# Side-chain swaps in a minibinder against a CBS domain protein

The starting design was a 64-residue minibinder that laid two helices against a largely helical face of a CBS domain protein from Hyphomicrobiales.

Target: MTTVQTILNLKGGDVATGDPSLTVGQICARLAEQRIGAIVMTDEQRHVIGIISERDVVRVIAQHGAEVMAEPAGRFMTRTVVTCTRRDTIDELMDMMTRGRFRHVPVVDGGRLVGIVSIGDVVKHRMADIEREAEEIRNYIATA

Starting binder: PSSERSRRLQRAARAWLERERRDRDDGGGFEELDRMARRIMEWVAEFLAELRREEEEDEEEEEQ

A model of the two together, with the target as the first chain:
Amino acid sequence: MTTVQTILNLKGGDVATGDPSLTVGQICARLAEQRIGAIVMTDEQRHVIGIISERDVVRVIAQHGAEVMAEPAGRFMTRTVVTCTRRDTIDELMDMMTRGRFRHVPVVDGGRLVGIVSIGDVVKHRMADIEREAEEIRNYIATA
Amino acid sequence: PSSERSRRLQRAARAWLERERRDRDDGGGFEELDRMARRIMEWVAEFLAELRREEEEDEEEEEQ
């Protein structure tokens, strides 16, 4: 079963981080520049203290208007962040993301941020697992 | 001038939010929500790029 560690080995452990004092506009610029869907807010020790995503930005603009882009991101970030570890399986992550309706999960090790996994990562690797399993079944039948 | 773009962004974001609330109750439409959000974020990027260009033009004029 594919794990979070497997995904990080393939995509890398780089994760976009920011300070909650950055404005929503600065967050948007970083999301666009780096072509990513979320930024993880951390303290100086790289503990996860929040997350802000493209969907969060859209929701905030809907509620407050585009003037919100001058406001600190910390006012609007998700503070109760669901995280995972390197040992978690992609099936476990898919369950977490589906139940909680979130699309990005920070990866922590010893309480410190070491990566991020998106629902796109999970789906890609789950589909690869399914295809591998199907091929094993075909080979078993063909040799039985 | 930017207030017109601001209102357009907010209307699109409100449409997204209304659709998201409806889909939460019905359990469908995730792909459409993603497409709408991505389009809105493209408009946000254009809005911010325009503001940056205006700041650069103002700074150049002050230096002359």
């Amino acid at each position: 079963m594919t794990t979070v560690q497997t995904i990080l080995n393939l995509k890398g452990g780089d994760v976009a981080t920011g300070d909650p004092s950055l404005t929503v506009g600065q967050i948007c610029a970083r999301l666009a520049e780096q072509r990513i869907g979320a930024i993880v807010m951390t303290d100086e020790q790289r503990h996860v203290i929040g997350i802000i995503s493209e969907r969060d930005v859209v929701r905030v603009i809907a509620q407050h208007g585009a003037e919100v882009m001058a406001e600190p991101a910390g006012r609007f970030m998700t503070r109760t962040v669901v995280t995972c570890t390197r040992r978690d399986t992609i099936d476990e992550l898919m369950d977490m993301m589906t139940r909680g309706r979130f699309r990005h999960v920070p990866v922590v090790d010893g309480g410190r941020l070491v990566g991020i996994v998106s629902i796109g990562d999970v789906v890609k690797h789950r589909m690869a697992d399914i295809e591998r399993e199907a091929e094993e079944i075909r080979n078993y039948i063909a040799t039985a | 001038p930017s207030s017109e773009r601001s209102r357009r962004l907010q209307r699109a974001a409100r449409a997204w939010l209304e659709r998201e609330r409806r889909d939460r109750d019905d359990g469908g439409g995730f792909e459409e929500l993603d497409r709408m959000a991505r389009r809105i974020m493209e408009w946000v990027a254009e809005f911010l790029a325009e503001l940056r260009r205006e700041e650069e033009e103002d700074e150049e004029e002050e230096e002359q």

The binder's first helix crossed target Val58, Ile61 and Ala62. Its second covered a hydrophobic patch around target Cys28 and Met69 and reached a basic edge at Arg55, Arg101 and Arg103. All structures and binding changes here were computed by a prediction model, not measured.

## Design 1

Swapping glutamate 20 to aspartate, methionine 41 to glutamate and phenylalanine 47 to valine made predicted binding far weaker, with no reliable pose. Binder Met41 had rested against target Cys28, Glu54, Val57 and Val58, probably poor surroundings for a carboxylate, though the other swaps may have contributed.

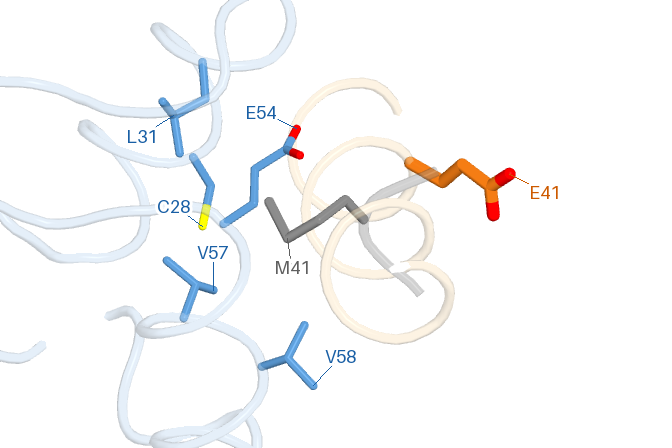
Methionine 41 to glutamate on the earlier pose, with the old side chain gray, the new orange, and target residues including Cys28, Glu54 and Val57 blue. These views use one predicted model apiece and draw its polar contacts as dashes; the description keeps to bonds found in a majority of the models.

## Design 2

With alanine 13 to isoleucine, tryptophan 16 to glutamate and aspartate 34 to tyrosine, the design was predicted to bind far more weakly. Binder Ala13 and Trp16 had both touched target Val58, while Asp34 paired with target Arg55 and Arg103. Packing and charge changed together, leaving the cause unresolved.

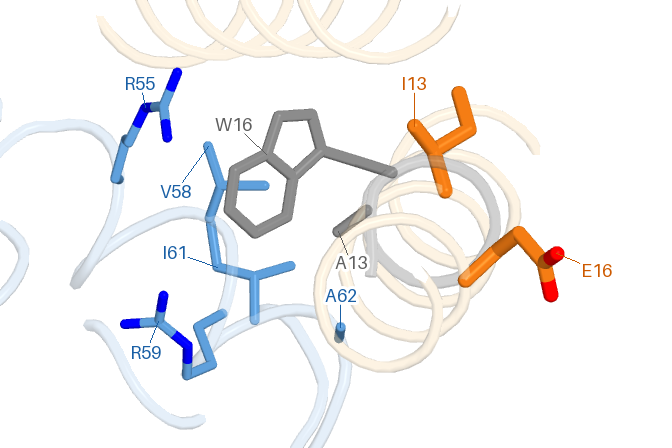
Alanine 13 to isoleucine and tryptophan 16 to glutamate, overlaid on the earlier pose beside target Arg55, Val58 and Ala62.

## Design 3

Leucine 17 to glutamine, arginine 24 to tryptophan and isoleucine 40 to methionine together weakened predicted binding sharply. The original residues had met target Arg59 and Ala62, Arg101, and Val58, respectively. Without a dependable new pose, none could be singled out.

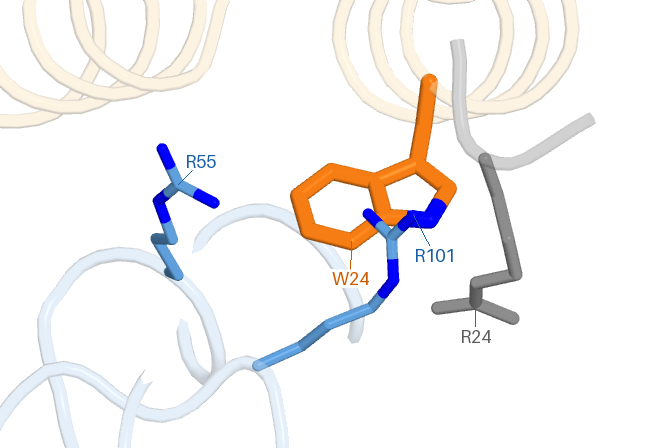
Arginine 24 to tryptophan on the earlier pose, near target Arg55 and Arg101.

## Design 4

A design combining glutamine 10 to arginine, aspartate 34 to arginine and methionine 41 to isoleucine was predicted to bind much more weakly. Reversing the charge opposite target Arg55 and Arg103 plausibly turned attraction into repulsion, although that swap was not isolated.

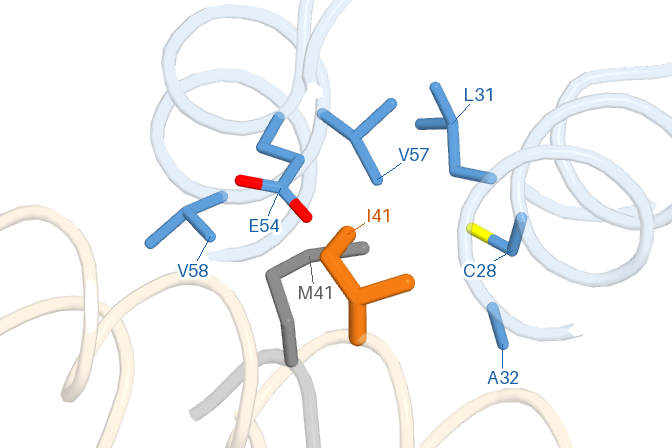
Methionine 41 to isoleucine among target Cys28, Leu31, Val57 and Val58.

## Design 5

Alanine 13 to arginine, alone, left the binder predicted to bind far more weakly. The alanine's methyl group had nestled against target Val58, Ile61 and Ala62. A long, charged side chain probably could not fit where the helices approached so closely.

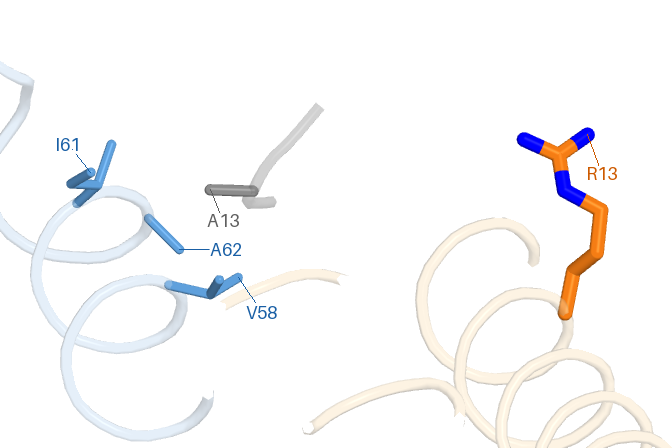
Alanine 13 to arginine on the earlier pose, against target Val58, Ile61 and Ala62.

## Design 6

After swapping valine 44 to isoleucine, the design was predicted to bind more weakly. The residue kept target Cys28 but traded Met69 for Ile61, while binder Met41 exchanged target Val58 for Leu31. The larger beta-branched shape may have unsettled the local packing.

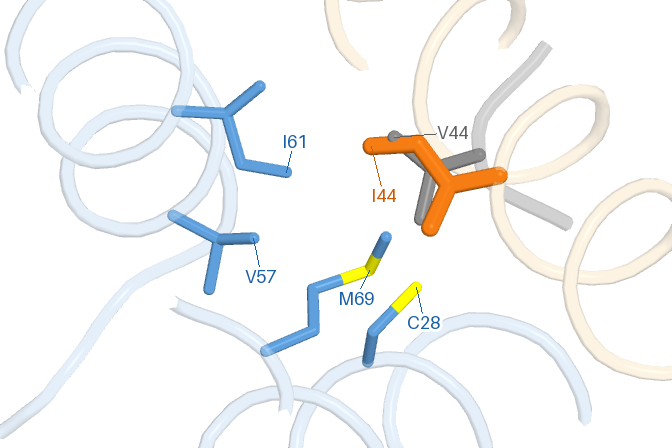
Valine 44 to isoleucine beside target Cys28, Ile61 and Met69.

## Design 7

Leucine 48 to tyrosine left predicted binding about the same. The ring kept target Gly25 and Met69 and added Ala29, and binder Val44 reached target Ile61. The extra contact brought no evident benefit, so leucine stayed.

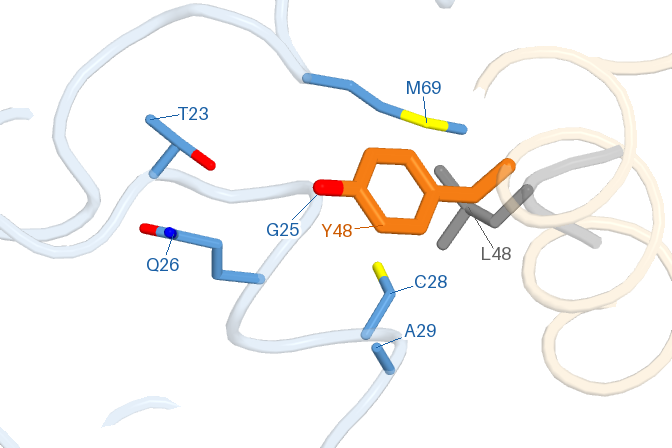
Leucine 48 to tyrosine near target Gly25, Ala29 and Met69.

## Design 8

Changing only aspartate 34 to methionine gave a design predicted to bind far more weakly. Neutral methionine could not replace the salt bridges to target Arg55 and Arg103, and no credible pose emerged, suggesting that this charge pairing anchored the binder.

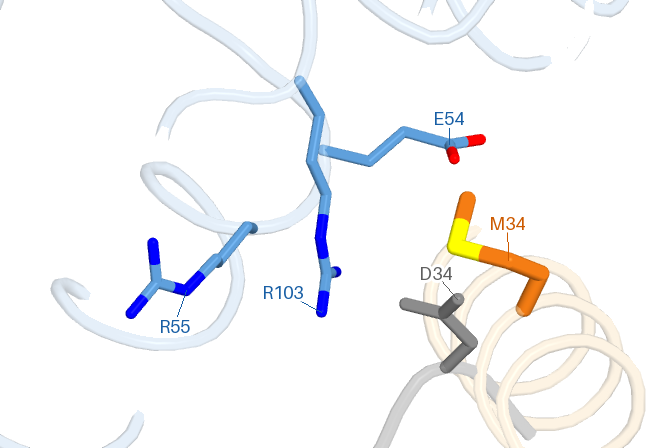
Aspartate 34 to methionine beside target Glu54, Arg55 and Arg103.

## Design 9

Predicted binding fell steeply with methionine 41 to glutamine. The side chains are similar in size, so polarity was the likely problem: an amide would give up water for little return against target Cys28, Val57 and Val58.

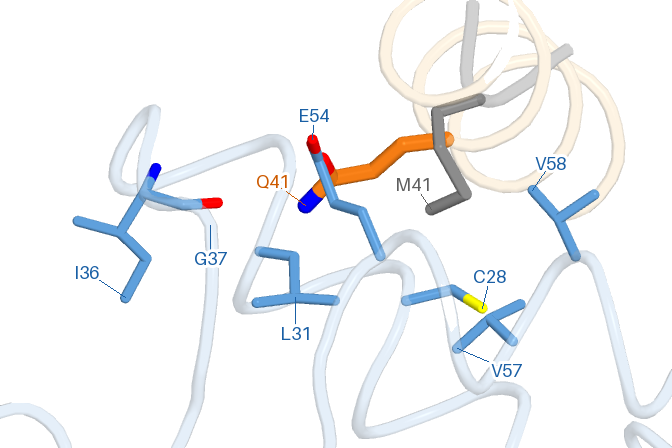
Methionine 41 to glutamine on the earlier pose, among target Cys28, Val57 and Val58.

## Design 10

The design carrying glutamine 10 to tryptophan was predicted to bind much more weakly. Glutamine had hydrogen-bonded to the backbone of target Ala62 and lain against Gly65. A bulky, rigid indole probably could not reproduce that fit at the helix end.

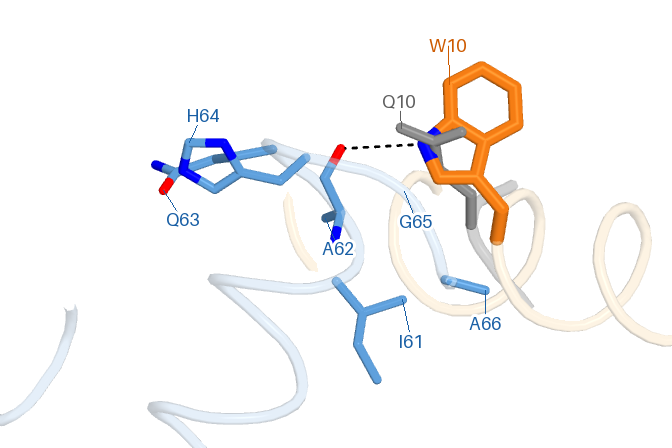
Glutamine 10 to tryptophan near target Ala62, His64 and Gly65.

## Design 11

Alanine 37 to tryptophan weakened predicted binding. Alanine had only grazed target Val58, whereas tryptophan contacted Leu31, Val57 and Val58 and hydrogen-bonded to Glu54. However, binder Asp34 lost its salt bridge to target Arg55 and the first helix's contacts shifted, which may have outweighed the gains.

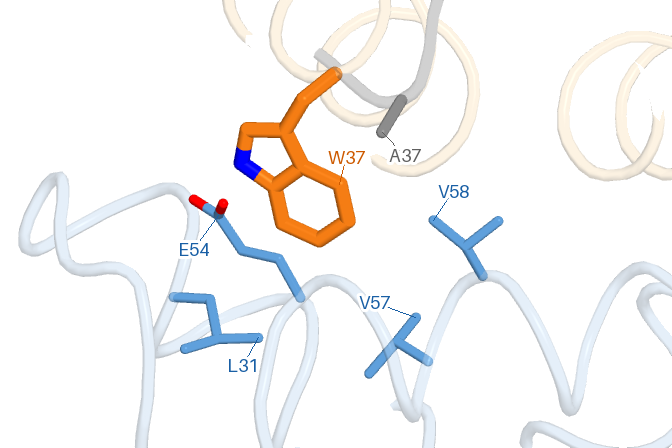
Alanine 37 to tryptophan against target Leu31, Glu54, Val57 and Val58.

## Design 12

With phenylalanine 47 to tyrosine, the binder was predicted to bind more tightly, replacing the starting design as the running best. The ring moved from target Met69 to Ala66, and binder Met41 lost touch with target Val58. These contacts did not explain the gain.

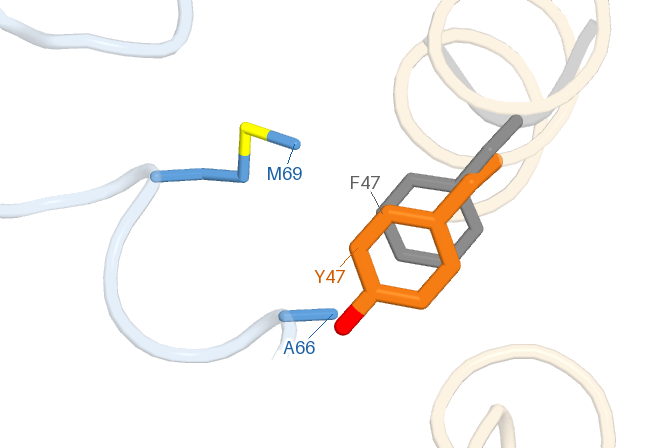
Phenylalanine 47 to tyrosine beside target Ala66 and Met69.

## Design 13

Adding glutamine 10 to tyrosine, arginine 24 to alanine and leucine 33 to aspartate to the running best made predicted binding far weaker. An aromatic ring again replaced the amide bonded to target Ala62, echoing design 10. Trimming the side chain against target Arg101, or adding charge near Arg55, could also have mattered.

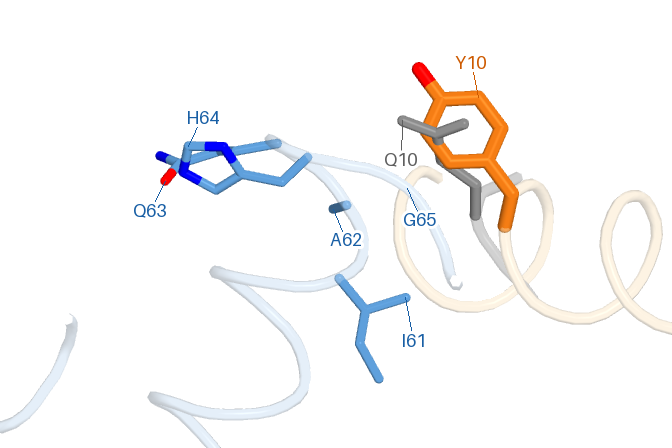
Glutamine 10 to tyrosine near target Ala62 and Gly65.

## Design 14

Alanine 13 to methionine, phenylalanine 30 to arginine and leucine 33 to phenylalanine produced a design predicted to bind far more weakly. Crowding at binder position 13 and a new positive charge beside target Arg55 and Arg103 were both plausible causes, but no trustworthy pose distinguished them.

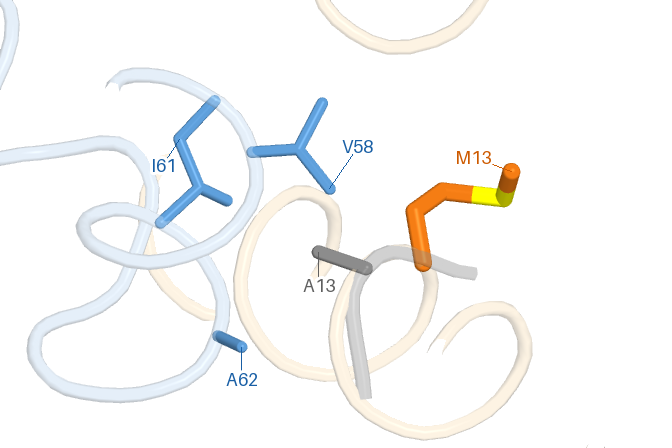
Alanine 13 to methionine on the earlier pose, against target Val58, Ile61 and Ala62.

## Design 15

Arginine 14 to leucine, methionine 41 to isoleucine and valine 44 to leucine produced a design predicted to bind more tightly, and all three were carried forward. Binder Ile41 kept methionine's partners and added target Leu31, Ala32 and Val58. Leu44 reached target Ile61 while holding Cys28 and Met69, the latter lost by isoleucine in design 6. Leu14 stayed against target Ala62 without arginine's hydrogen bond.

Elsewhere, binder Glu20 formed a salt bridge with target Arg59, and Tyr47 shifted to target Met69. Fuller hydrophobic packing probably helped, though no single swap could be credited. Ile41's presence here suggested that design 4 had suffered from one or both new arginines.

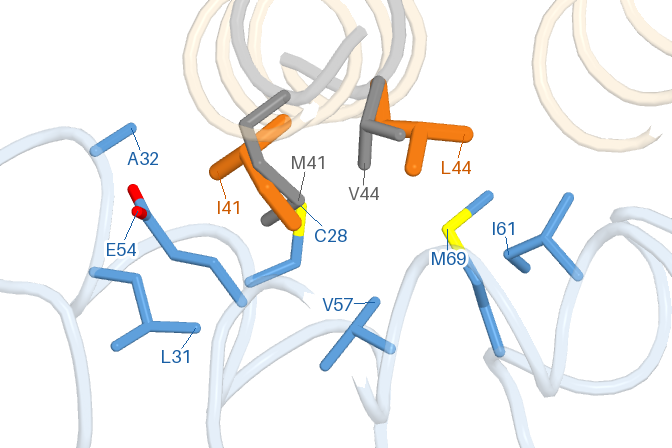
Methionine 41 to isoleucine and valine 44 to leucine against target Cys28, Leu31, Ile61 and Met69.

## Design 16

Predicted binding was essentially unchanged by glycine 27 to glutamate. Neither residue made lasting contact with the target, and the swap was not kept.

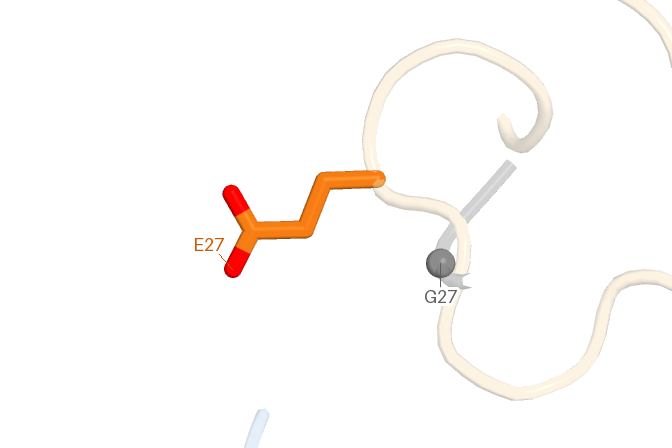
Glycine 27 to glutamate, with the old binder laid onto the new pose and no target residue close enough to draw.

## Design 17

Swapping alanine 37 to glutamate gave a design predicted to bind much more weakly. Alanine had only brushed target Arg55 and Val58. Despite the nearby arginine, the carboxylate may have been crowded between hydrophobic Val58 and like-charged Glu54 on the target.

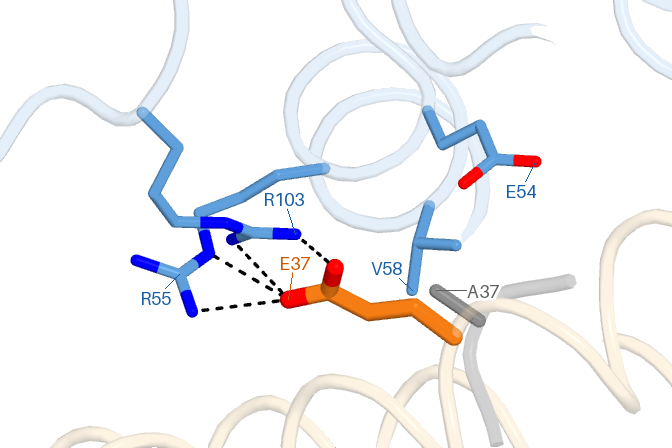
Alanine 37 to glutamate near target Glu54, Arg55 and Val58.

## Design 18

With phenylalanine 30 to glutamine, the design was predicted to bind more tightly and became the running best. Glutamine gave up the ring's contact with target Arg103, kept the backbone hydrogen bond to Arg55 and also bonded to it through the side chain. Binder Asp25 gained a salt bridge with target Arg101, while Glu20 lost its bridge to target Arg59. An amide apparently suited this charged edge better than a ring.

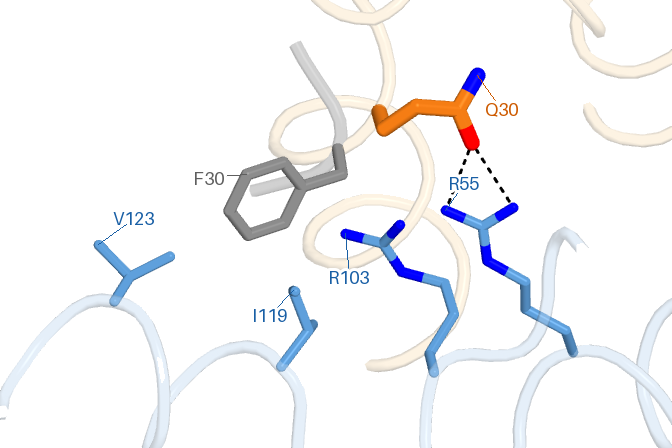
Phenylalanine 30 to glutamine beside target Arg55 and Arg103.

## What this target wants

Design 18 was the overall best, predicted to bind far more tightly than the start, with a confidently modelled interface. It carried Leu14, Gln30, Ile41, Leu44 and Tyr47.

Final binder: PSSERSRRLQRAALAWLERERRDRDDGGGQEELDRMARRIIEWLAEYLAELRREEEEDEEEEEQ

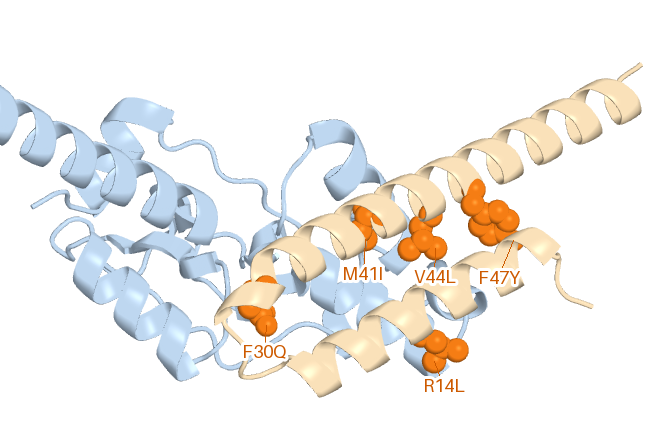
The final complex, with the target pale blue, the binder pale orange and side chains that differ from the start as orange spheres.

The predictions favored aliphatic side chains at binder positions 41 and 44, covering the target patch around Cys28, Val57 and Ile61. Nearby, tyrosine was preferred to phenylalanine at 47, while 48 accepted leucine or tyrosine. At the target's arginine-rich edge, they favored acidic or polar partners, notably binder Asp34 and Gln30. Along the first helix, the best design kept Gln10 bonded to the target backbone and a small Ala13, with Trp16 and Leu17 packed alongside.

The swaps to avoid, by these predictions, were polar residues at binder position 41, loss of the acid at 34, aromatic rings at 10, and large or charged replacements for the alanines at 13 and 37.